Designing an antibody Fv against a CsgD family regulator

The target was a DNA-binding CsgD family transcriptional regulator from Rhizobiaceae, possibly a single domain of it: MSIADPRFARHRTLAPPDLSPIQLRCLSLAAEGKTADQIVIETDLPLVRVSCALRQAIEKLGTRNITAAISRAALLRLI

The starting antibody Fv was: VH: QVQLQQSAAELARPGASVKMSCKASGYTFTNSTMHWVKQRPGQGLEWIGYIIIRFDLVEYNQNFKDKTTLTADKSSSTAYMQLNSLTSEDSAVYYCARFRLRTDNYYWGQGTLVTVSA VL: DIVLTQSPASLAVSLGQRATISCRASESVKVSSYNYLNWFQQTPGQPPKLLIYGATNLKSGVPARFSGSGSGTDFSLNIHPMEEDDTAMYFCQQGVVLPFTFGGGTKLEIK

Predicted starting complex, target first:
Amino acid sequence: MSIADPRFARHRTLAPPDLSPIQLRCLSLAAEGKTADQIVIETDLPLVRVSCALRQAIEKLGTRNITAAISRAALLRLI
Amino acid sequence: QVQLQQSAAELARPGASVKMSCKASGYTFTNSTMHWVKQRPGQGLEWIGYIIIRFDLVEYNQNFKDKTTLTADKSSSTAYMQLNSLTSEDSAVYYCARFRLRTDNYYWGQGTLVTVSA
Amino acid sequence: DIVLTQSPASLAVSLGQRATISCRASESVKVSSYNYLNWFQQTPGQPPKLLIYGATNLKSGVPARFSGSGSGTDFSLNIHPMEEDDTAMYFCQQGVVLPFTFGGGTKLEIK
């Protein structure tokens, strides 16, 4: 974790995004290259919960898509 | 082989509570979601809700939110459903089930008959 | 809630003939290219058994005389040729939104 992160410098709540356990689990599986369909099968979660979790993770990380969210989460060492 | 073994039939009086169990084997219980379904004679099938075991997170059908409590014990691979304030409308067979959406892997317990009589 | 309306409620079919059961959803059960519509068979005293998933996919081990068709809101289960073992209740089920819901069922029997 870098103390030079601009989000840390502006707001305490922005420095470490607070992903829920479901959001972190789904994002981690997506980072392994798994599609939403594969995540459903592996986690036994309904698609609506997987889709919602990934969308919320993208939003909390402040990124435009899942690929960017995975990159940012890896840089922040969340995954 | 996946098995969902449900507890024995229950005979209860109006106003009482019953708690039934569903013991899972043949798969990793903690990575699964357990569904519960009610079947009254002549009324078909009603989805009650599910519990996402890893997160201890429950989603209820609104019709059952005040009637039921879903819990699980990870150490014994057992899911539980409690029915409260029983009436004759609660007399039914109750199934636990694992629904692996987008696959052909659907597993049901054998059912627990609940009979509510005065 | 998505209401699934099955028709007919009861159906009698001669051995060897075709049985067709309809399921209509009040809202689409399709997301992207996948229909979250399943068909179950239930014989008396037994739990339901999956026949068809994703509207058209036959579960492994289910005889090829069972088939599913439809997309979005209108679905059919077809049994041809009808055999004695097919006497049962049949339910459609949607898993696209909560609460998950079932059709009212169709009783299928030999004429």
């Amino acid at each position: 974790m870098s103390i030079a992160d601009p989000r840390f410098a502006r707001h305490r709540t922005l420095a470490p995004p607070d992903l829920s356990p479901i959001q972190l689990r789904c994002l981690s599986l997506a980072a392994e290259g798994k599609t939403a369909d594969q995540i459903v099968i592996e986690t036994d979660l309904p698609l609506v919960r997987v889709s919602c979790a990934l969308r919320q993770a993208i939003e909390k990380l402040g990124t435009r898509n899942i690929t960017a969210a995975i990159s940012r989460a890896a840089l922040l060492r969340l995954i | 082989q996946v098995q969902l073994q449900q507890s024995a039939a229950e005979l209860a009086r109006p106003g009482a509570s019953v708690k039934m169990s569903c013991k899972a084997s043949g798969y990793t219980f903690t990575n699964s979601t357990m569904h519960w379904v009610k079947q009254r004679p002549g009324q078909g099938l009603e989805w009650i809700g599910y519990i996402i075991i890893r997160f201890d997170l429950v989603e209820y059908n609104q019709n059952f939110k005040d009637k039921t409590t879903l819990t699980a014990d990870k150490s014994s691979s057992t899911a539980y459903m409690q029915l409260n304030s029983l009436t004759s409308e609660d007399s039914a067979v109750y199934y636990c089930a694992r629904f692996r959406l987008r696959t052909d892997n659907y597993y049901w317990g054998q059912g627990t008959l609940v009979t509510v009589s005065a | 809630d998505i209401v699934l309306t099955q028709s007919p409620a009861s159906l009698a079919v001669s051995l060897g003939q075709r049985a067709t059961i309809s399921c209509r959803a009040s809202e689409s059960v399709k997301v992207s290219s996948y229909n979250y519509l399943n068909w179950f068979q239930q014989t008396p005293g037994q739990p339901p058994k999956l026949l068809i998933y994703g509207a058209t996919n036959l579960k492994s081990g289910v005889p090829a005389r069972f088939s599913g068709s439809g997309s979005g809101t209108d679905f059919s289960l077809n049994i041809h040729p009808m055999e004695e073992d097919d006497t049962a209740m049949y339910f459609c089920q949607q898993g696209v939104v909560l609460p998950f819901t079932f059709g009212g069922g169709t009783k299928l029997e030999i004429k």

The site centered on a target loop, Asp44, Leu45 and Pro46, between helical stretches carrying Asp37 to Thr43 and Leu47 to Arg49. Pro21, Ile22 and Arg25 formed a neighboring helical patch. Antibody residues carry H: for the heavy chain or L: for the light, numbered sequentially along each, while target residues have no prefix.

Initially, the first heavy-chain binding loop, CDR-H1, met Asp44. CDR-H2 spanned the helical patch, Leu45, Pro46 and Arg49, CDR-H3 reached from Asp37 to Pro46, and the light chain rested on Pro46 and Leu47. All structures and outcomes here were computed, not measured.

1. The first round changed H:leucine 57 to histidine in CDR-H2. Placed in the starting design, it seemed highly unfavorable to predicted binding. H:Leu57 had only grazed Ile22 and Arg49, and the variant could not be positioned reliably on the target. Such light contacts did not explain so large a loss, and leucine stayed.

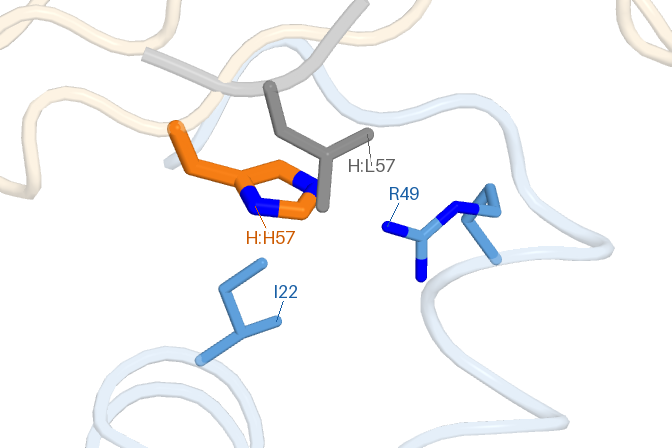
H:leucine 57 to histidine beside Ile22 and Arg49, with the old side chain gray, the new one orange and target residues blue. Dashes in these pictures mark polar contacts in a single prediction; the description keeps to bonds found in a majority of the models.

2. The outcome of H:arginine 54 to glycine with H:leucine 101 to threonine was essentially no change in predicted engagement. In CDR-H2, glycine gave up packing against Arg25 but also removed a positive charge beside it. In CDR-H3, leucine's packing on Pro46 gave way to faint contacts with Vals40's neighborhood, including Asp44 and Leu45. Reduced repulsion may have offset lost packing. Neither substitution was kept.

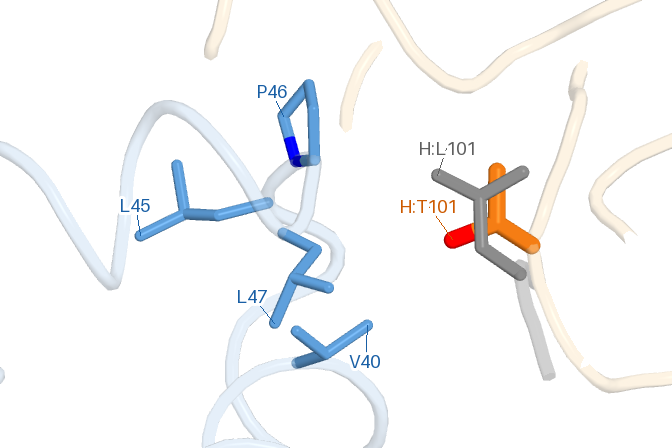
H:leucine 101 to threonine, with Val40, Leu45, Pro46 and Leu47.

3. The H:phenylalanine 55 to tyrosine variant was predicted to bind less strongly than the working design. This CDR-H2 ring had lain against Pro21, Ile22 and Arg25, and tyrosine yielded no trustworthy arrangement. Its added hydroxyl may have been costly to bury against a largely nonpolar patch. Phenylalanine remained.

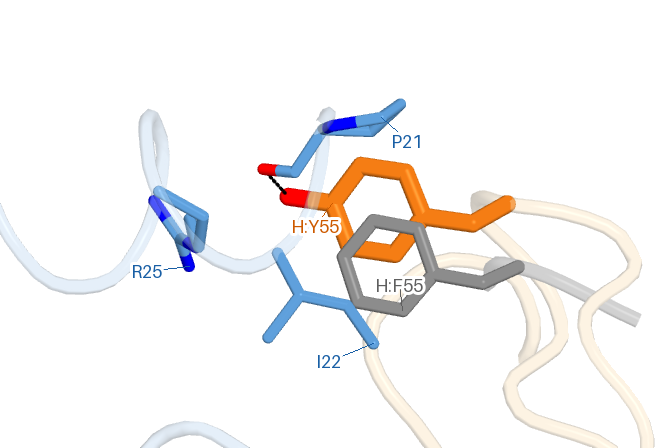
H:phenylalanine 55 to tyrosine, with Pro21, Ile22 and Arg25.

4. As I read it, H:phenylalanine 55 to serine with L:tyrosine 36 to histidine was a large loss for modelled binding. The original rings had covered the Pro21 patch and Leu47, respectively, and no dependable complex emerged without them. Smaller, more polar replacements plausibly weakened both areas, though their effects could not be separated. Both were dropped.

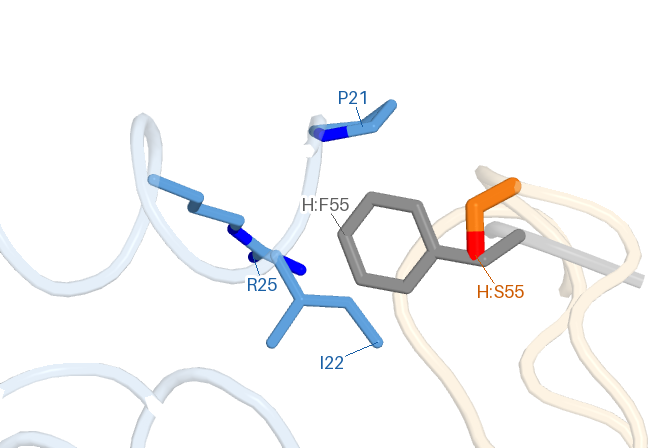
H:phenylalanine 55 to serine, with Pro21, Ile22 and Arg25.

5. Placed in the working design, H:isoleucine 52 to serine seemed highly favorable to predicted binding. Isoleucine in CDR-H2 had pressed against Leu45, which serine only brushed. Meanwhile H:Phe55 gained packing on Thr43 and H:Leu101 on Val40, although H:Arg98 lost its salt bridge to Asp44. The smaller side chain perhaps let the surrounding loops settle more closely. This became the working design.

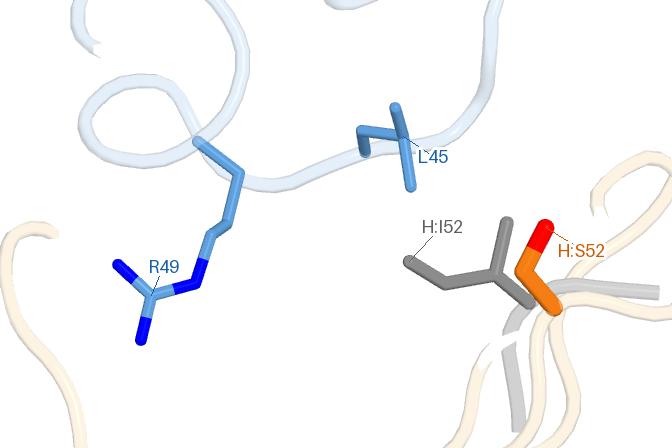
H:isoleucine 52 to serine, with Leu45 and Arg49.

6. The outcome of H:serine 52 to lysine with H:phenylalanine 55 to proline was a steep fall in computed engagement. Lysine reached Ile22 and Leu45 and hydrogen-bonded to the Thr43 backbone, and H:Arg98 regained its salt bridge. Proline, however, kept only Ile22 from phenylalanine's broad footprint. Losing the aromatic ring may have outweighed the additions, and the pair was discarded.

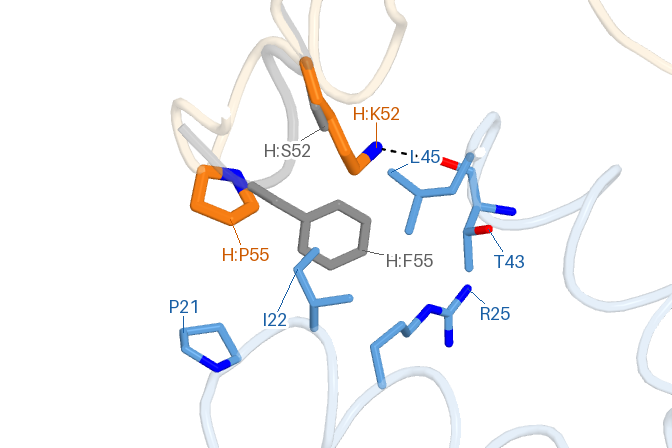
H:serine 52 to lysine and H:phenylalanine 55 to proline, with Pro21, Ile22, Arg25, Thr43 and Leu45.

7. The CDR-H3 variant combining H:phenylalanine 99 to methionine and H:arginine 100 to tyrosine was predicted to bind far less strongly than the working design. Either residue at H:99 scarcely met Asp44. H:Arg100 had offered Asp44 a salt bridge and the Ile41 backbone a hydrogen bond, whereas neutral tyrosine simply leaned on Asp44. New bonds from H:Arg98 to Asp44 and L:Tyr36 to Asp37 apparently could not compensate. Neither substitution stayed.

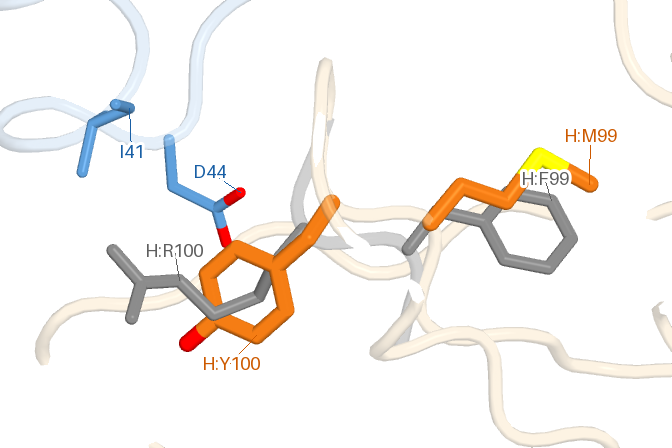
H:phenylalanine 99 to methionine and H:arginine 100 to tyrosine, with Ile41 and Asp44.

8. To my eye, H:tyrosine 50 to glutamate with H:serine 52 to isoleucine was a major loss for predicted binding. H:Tyr50 had rested on Pro46, and the variant found no convincing placement. Restoring isoleucine undid round 5, while glutamate put a charge where a ring had met proline. Either could have hurt, and both were set aside.

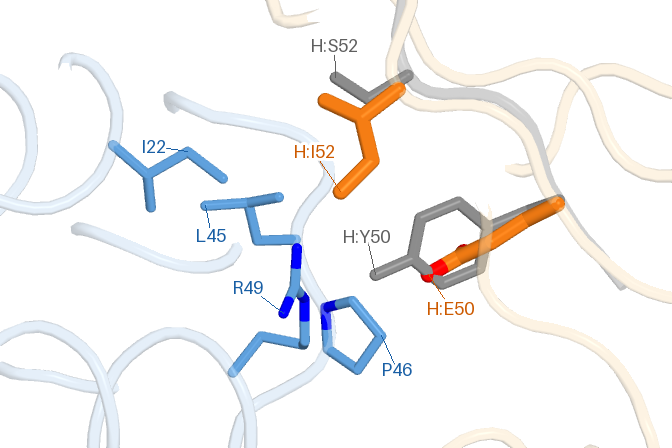
H:tyrosine 50 to glutamate and H:serine 52 to isoleucine, with Ile22, Leu45, Pro46 and Arg49.

9. Placed together in the working design, H:threonine 33 to serine and H:arginine 54 to tryptophan seemed favorable to modelled binding. In CDR-H1, serine preserved threonine's hydrogen bonds, from its own backbone to Asp44 and to the backbone of Asp44. Tryptophan made no consistent contact but removed the positive charge near Arg25. That relief may have helped, although round 2 had also removed the charge, in another pairing, without net benefit. Both were carried forward.

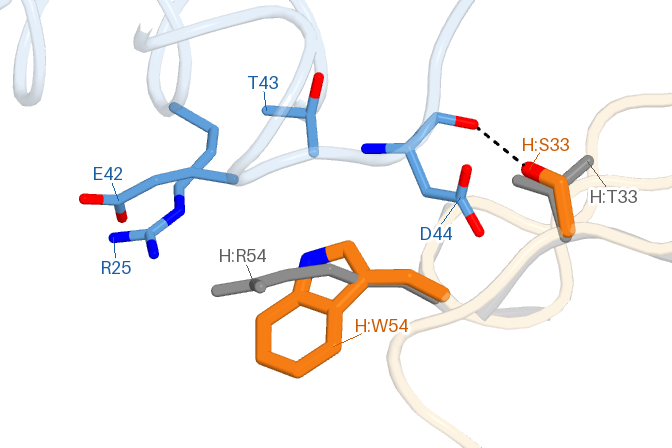
H:threonine 33 to serine and H:arginine 54 to tryptophan, with Arg25, Glu42, Thr43 and Asp44.

10. The outcome of H:serine 52 to glycine with H:leucine 101 to proline was a large drop in predicted engagement. Glycine lost the light touch on Leu45, and proline held Val40 but not Pro46, while H:Arg100 formed a salt bridge with Asp44. Glycine loosens a backbone and proline restricts it, so altered loop shapes may have contributed. Neither was retained.

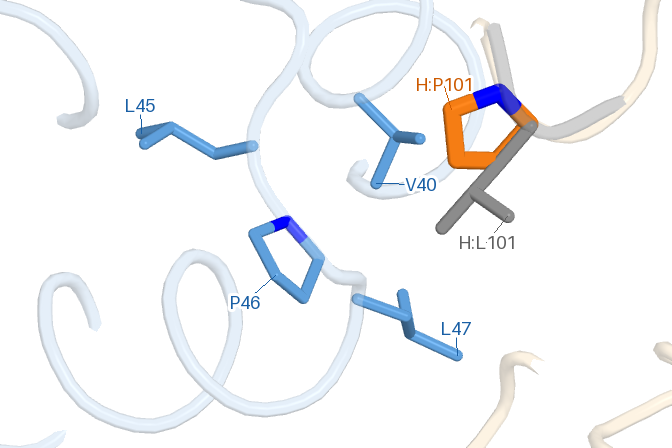
H:leucine 101 to proline, with Val40, Leu45, Pro46 and Leu47.

11. The variant with H:asparagine 31 to lysine and L:phenylalanine 100 to tyrosine was predicted to bind more strongly than the working design. The CDR-H1 lysine skimmed Glu42 as well as Thr43 and Asp44, where positive charge may have suited the acidic surface. The CDR-L3 tyrosine eased off Pro46, yet H:Trp54 gained packing on Thr43, H:Arg100 on Ile41 and H:Leu101 on Leu47. Neither substitution could be credited alone, and both joined the working design.

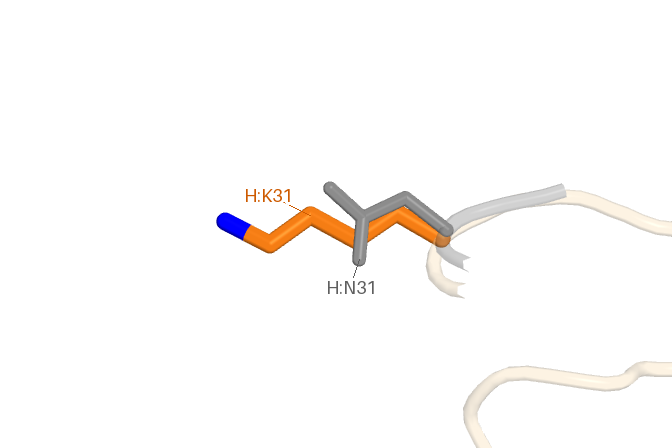
H:asparagine 31 to lysine, with no target residue near enough to draw.

12. In my view, H:phenylalanine 55 to tryptophan with L:leucine 98 to tyrosine was a heavy loss for computed binding. Tryptophan kept most of phenylalanine's contacts and hydrogen-bonded to the Thr43 backbone, while the CDR-L3 tyrosine held Pro46 but traded Val48 for Arg49. Elsewhere, H:Ser33 rearranged its bonding to Asp44, H:Trp54 left Arg25, and H:Arg100 stopped packing against Ile41. Extra bulk may have displaced these residues. The pair was rejected.

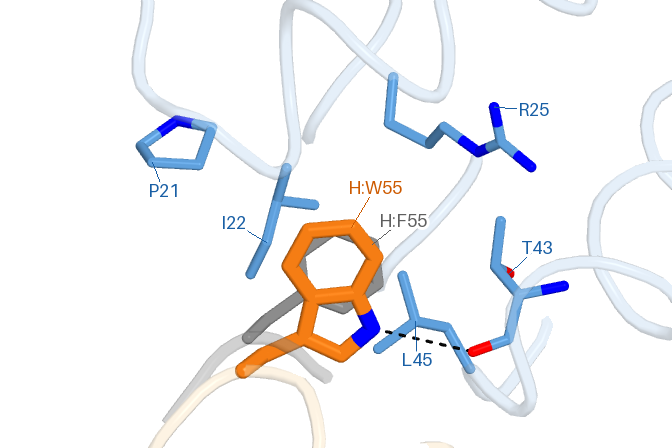
H:phenylalanine 55 to tryptophan, with Pro21, Ile22, Arg25, Thr43 and Leu45.

13. Introduced into the working design's CDR-H3, H:arginine 98 to aspartate and H:leucine 101 to phenylalanine seemed very unfavorable to predicted binding. Aspartate replaced a salt bridge to Asp44 with a like charge, although H:Arg100 picked up that pairing. Leucine had nestled against Val40, Pro46 and Leu47, whereas phenylalanine merely grazed Val40 and Ile41. Repulsion and poorer fit were both plausible causes, and neither substitution was kept.

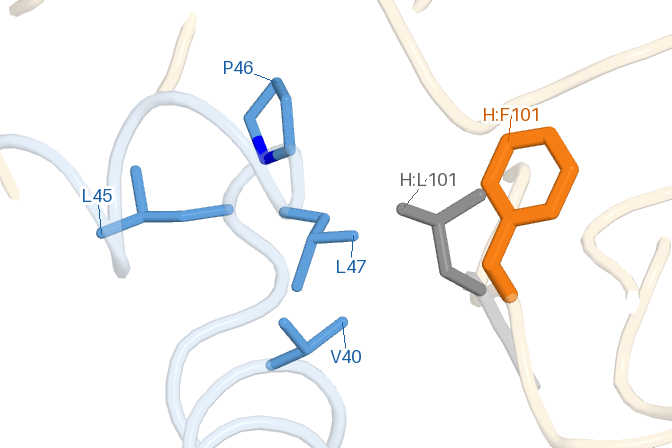
H:leucine 101 to phenylalanine, with Val40, Leu45, Pro46 and Leu47.

14. The outcome of H:leucine 57 to isoleucine with L:tyrosine 100 to arginine was a sharp decline in modelled engagement. Isoleucine added Leu45 to the existing Arg49 contact, and arginine exchanged a faint touch on Pro46 for a salt bridge to Asp44. However, H:Arg100 lost its packing on Ile41 and H:Leu101 on Leu47. The local gains may have come at the expense of CDR-H3, and the working design stood.

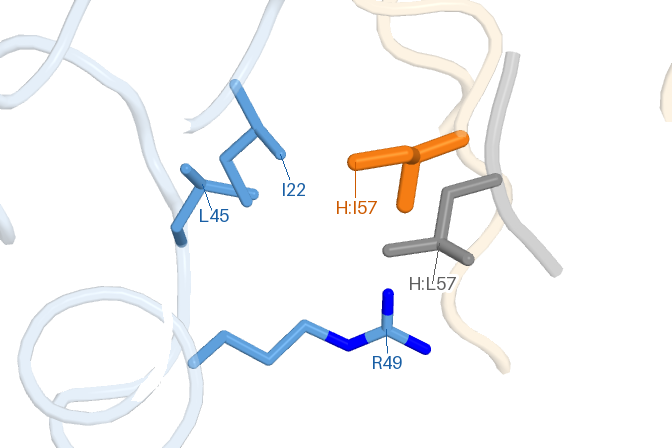
H:leucine 57 to isoleucine, with Ile22, Leu45 and Arg49.

15. The H:serine 33 to leucine variant was predicted to bind much less strongly than the working design. Leucine lay against Asp44 without serine's hydrogen bonds. H:Ser32 and H:Arg100 made new bonds to Asp44, but the packing gained in round 11 disappeared. A larger, nonpolar side chain probably fitted this close polar contact poorly, so serine stayed.

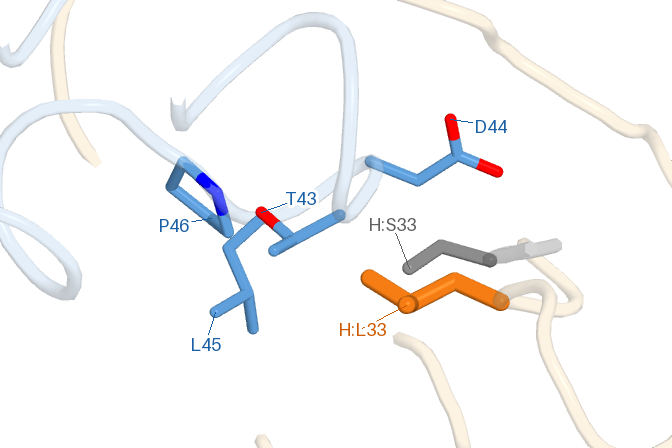
H:serine 33 to leucine, with Thr43, Asp44, Leu45 and Pro46.

16. As I saw it, H:serine 33 to tyrosine was a large loss for predicted binding. Where serine had hydrogen-bonded with Asp44, tyrosine gave no reliable complex to inspect. Alongside round 15, this suggested that size mattered here and that a hydroxyl on a long ring could not replace serine's. It was not adopted.

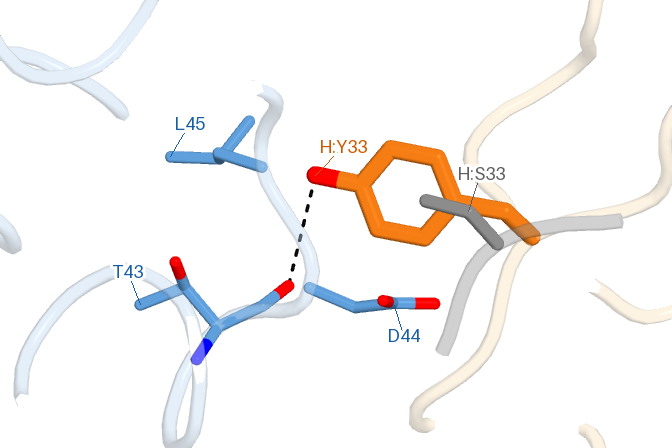
H:serine 33 to tyrosine, with Thr43, Asp44 and Leu45.

The best design was the one from round 11, carrying H:Lys31, H:Ser33, H:Ser52, H:Trp54 and L:Tyr100. Its interface was confidently modelled, and its predicted binding was far better than the start's. Its sequence was: VH: QVQLQQSAAELARPGASVKMSCKASGYTFTKSSMHWVKQRPGQGLEWIGYISIWFDLVEYNQNFKDKTTLTADKSSSTAYMQLNSLTSEDSAVYYCARFRLRTDNYYWGQGTLVTVSA VL: DIVLTQSPASLAVSLGQRATISCRASESVKVSSYNYLNWFQQTPGQPPKLLIYGATNLKSGVPARFSGSGSGTDFSLNIHPMEEDDTAMYFCQQGVVLPYTFGGGTKLEIK

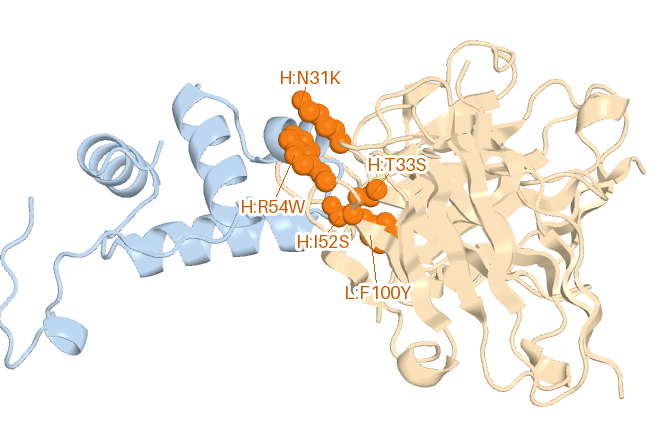
The final complex, with the target pale blue, the antibody pale orange and side chains that differ from the start as orange spheres.

Against this target, the predictions favored polar contacts around Asp44: small, hydrogen-bonding serine at H:33, arginine at H:98 for the salt bridge, and arginine at H:100 reaching the Ile41 backbone. Around them, they favored phenylalanine at H:55 across the Pro21 patch and leucine at H:101 over Val40, Pro46 and Leu47. Serine at H:52 was the only gain isolated by a single substitution. H:Tyr50, L:Tyr36 and L:Leu98 covered Pro46 to Val48, while H:Leu57 met Arg49 and uncharged H:Trp54 met Arg25. Salt bridges from H:Glu59 to Arg49 and H:Arg102 to Asp37 completed the interface, though neither residue was varied.

The predictions disfavored bulk at H:33, tyrosine at H:55 and histidine at H:57. Paired substitutions also cautioned, less directly, against negative charge beside Asp44, proline at H:55 or H:101, and new contacts that cost neighboring loops their packing.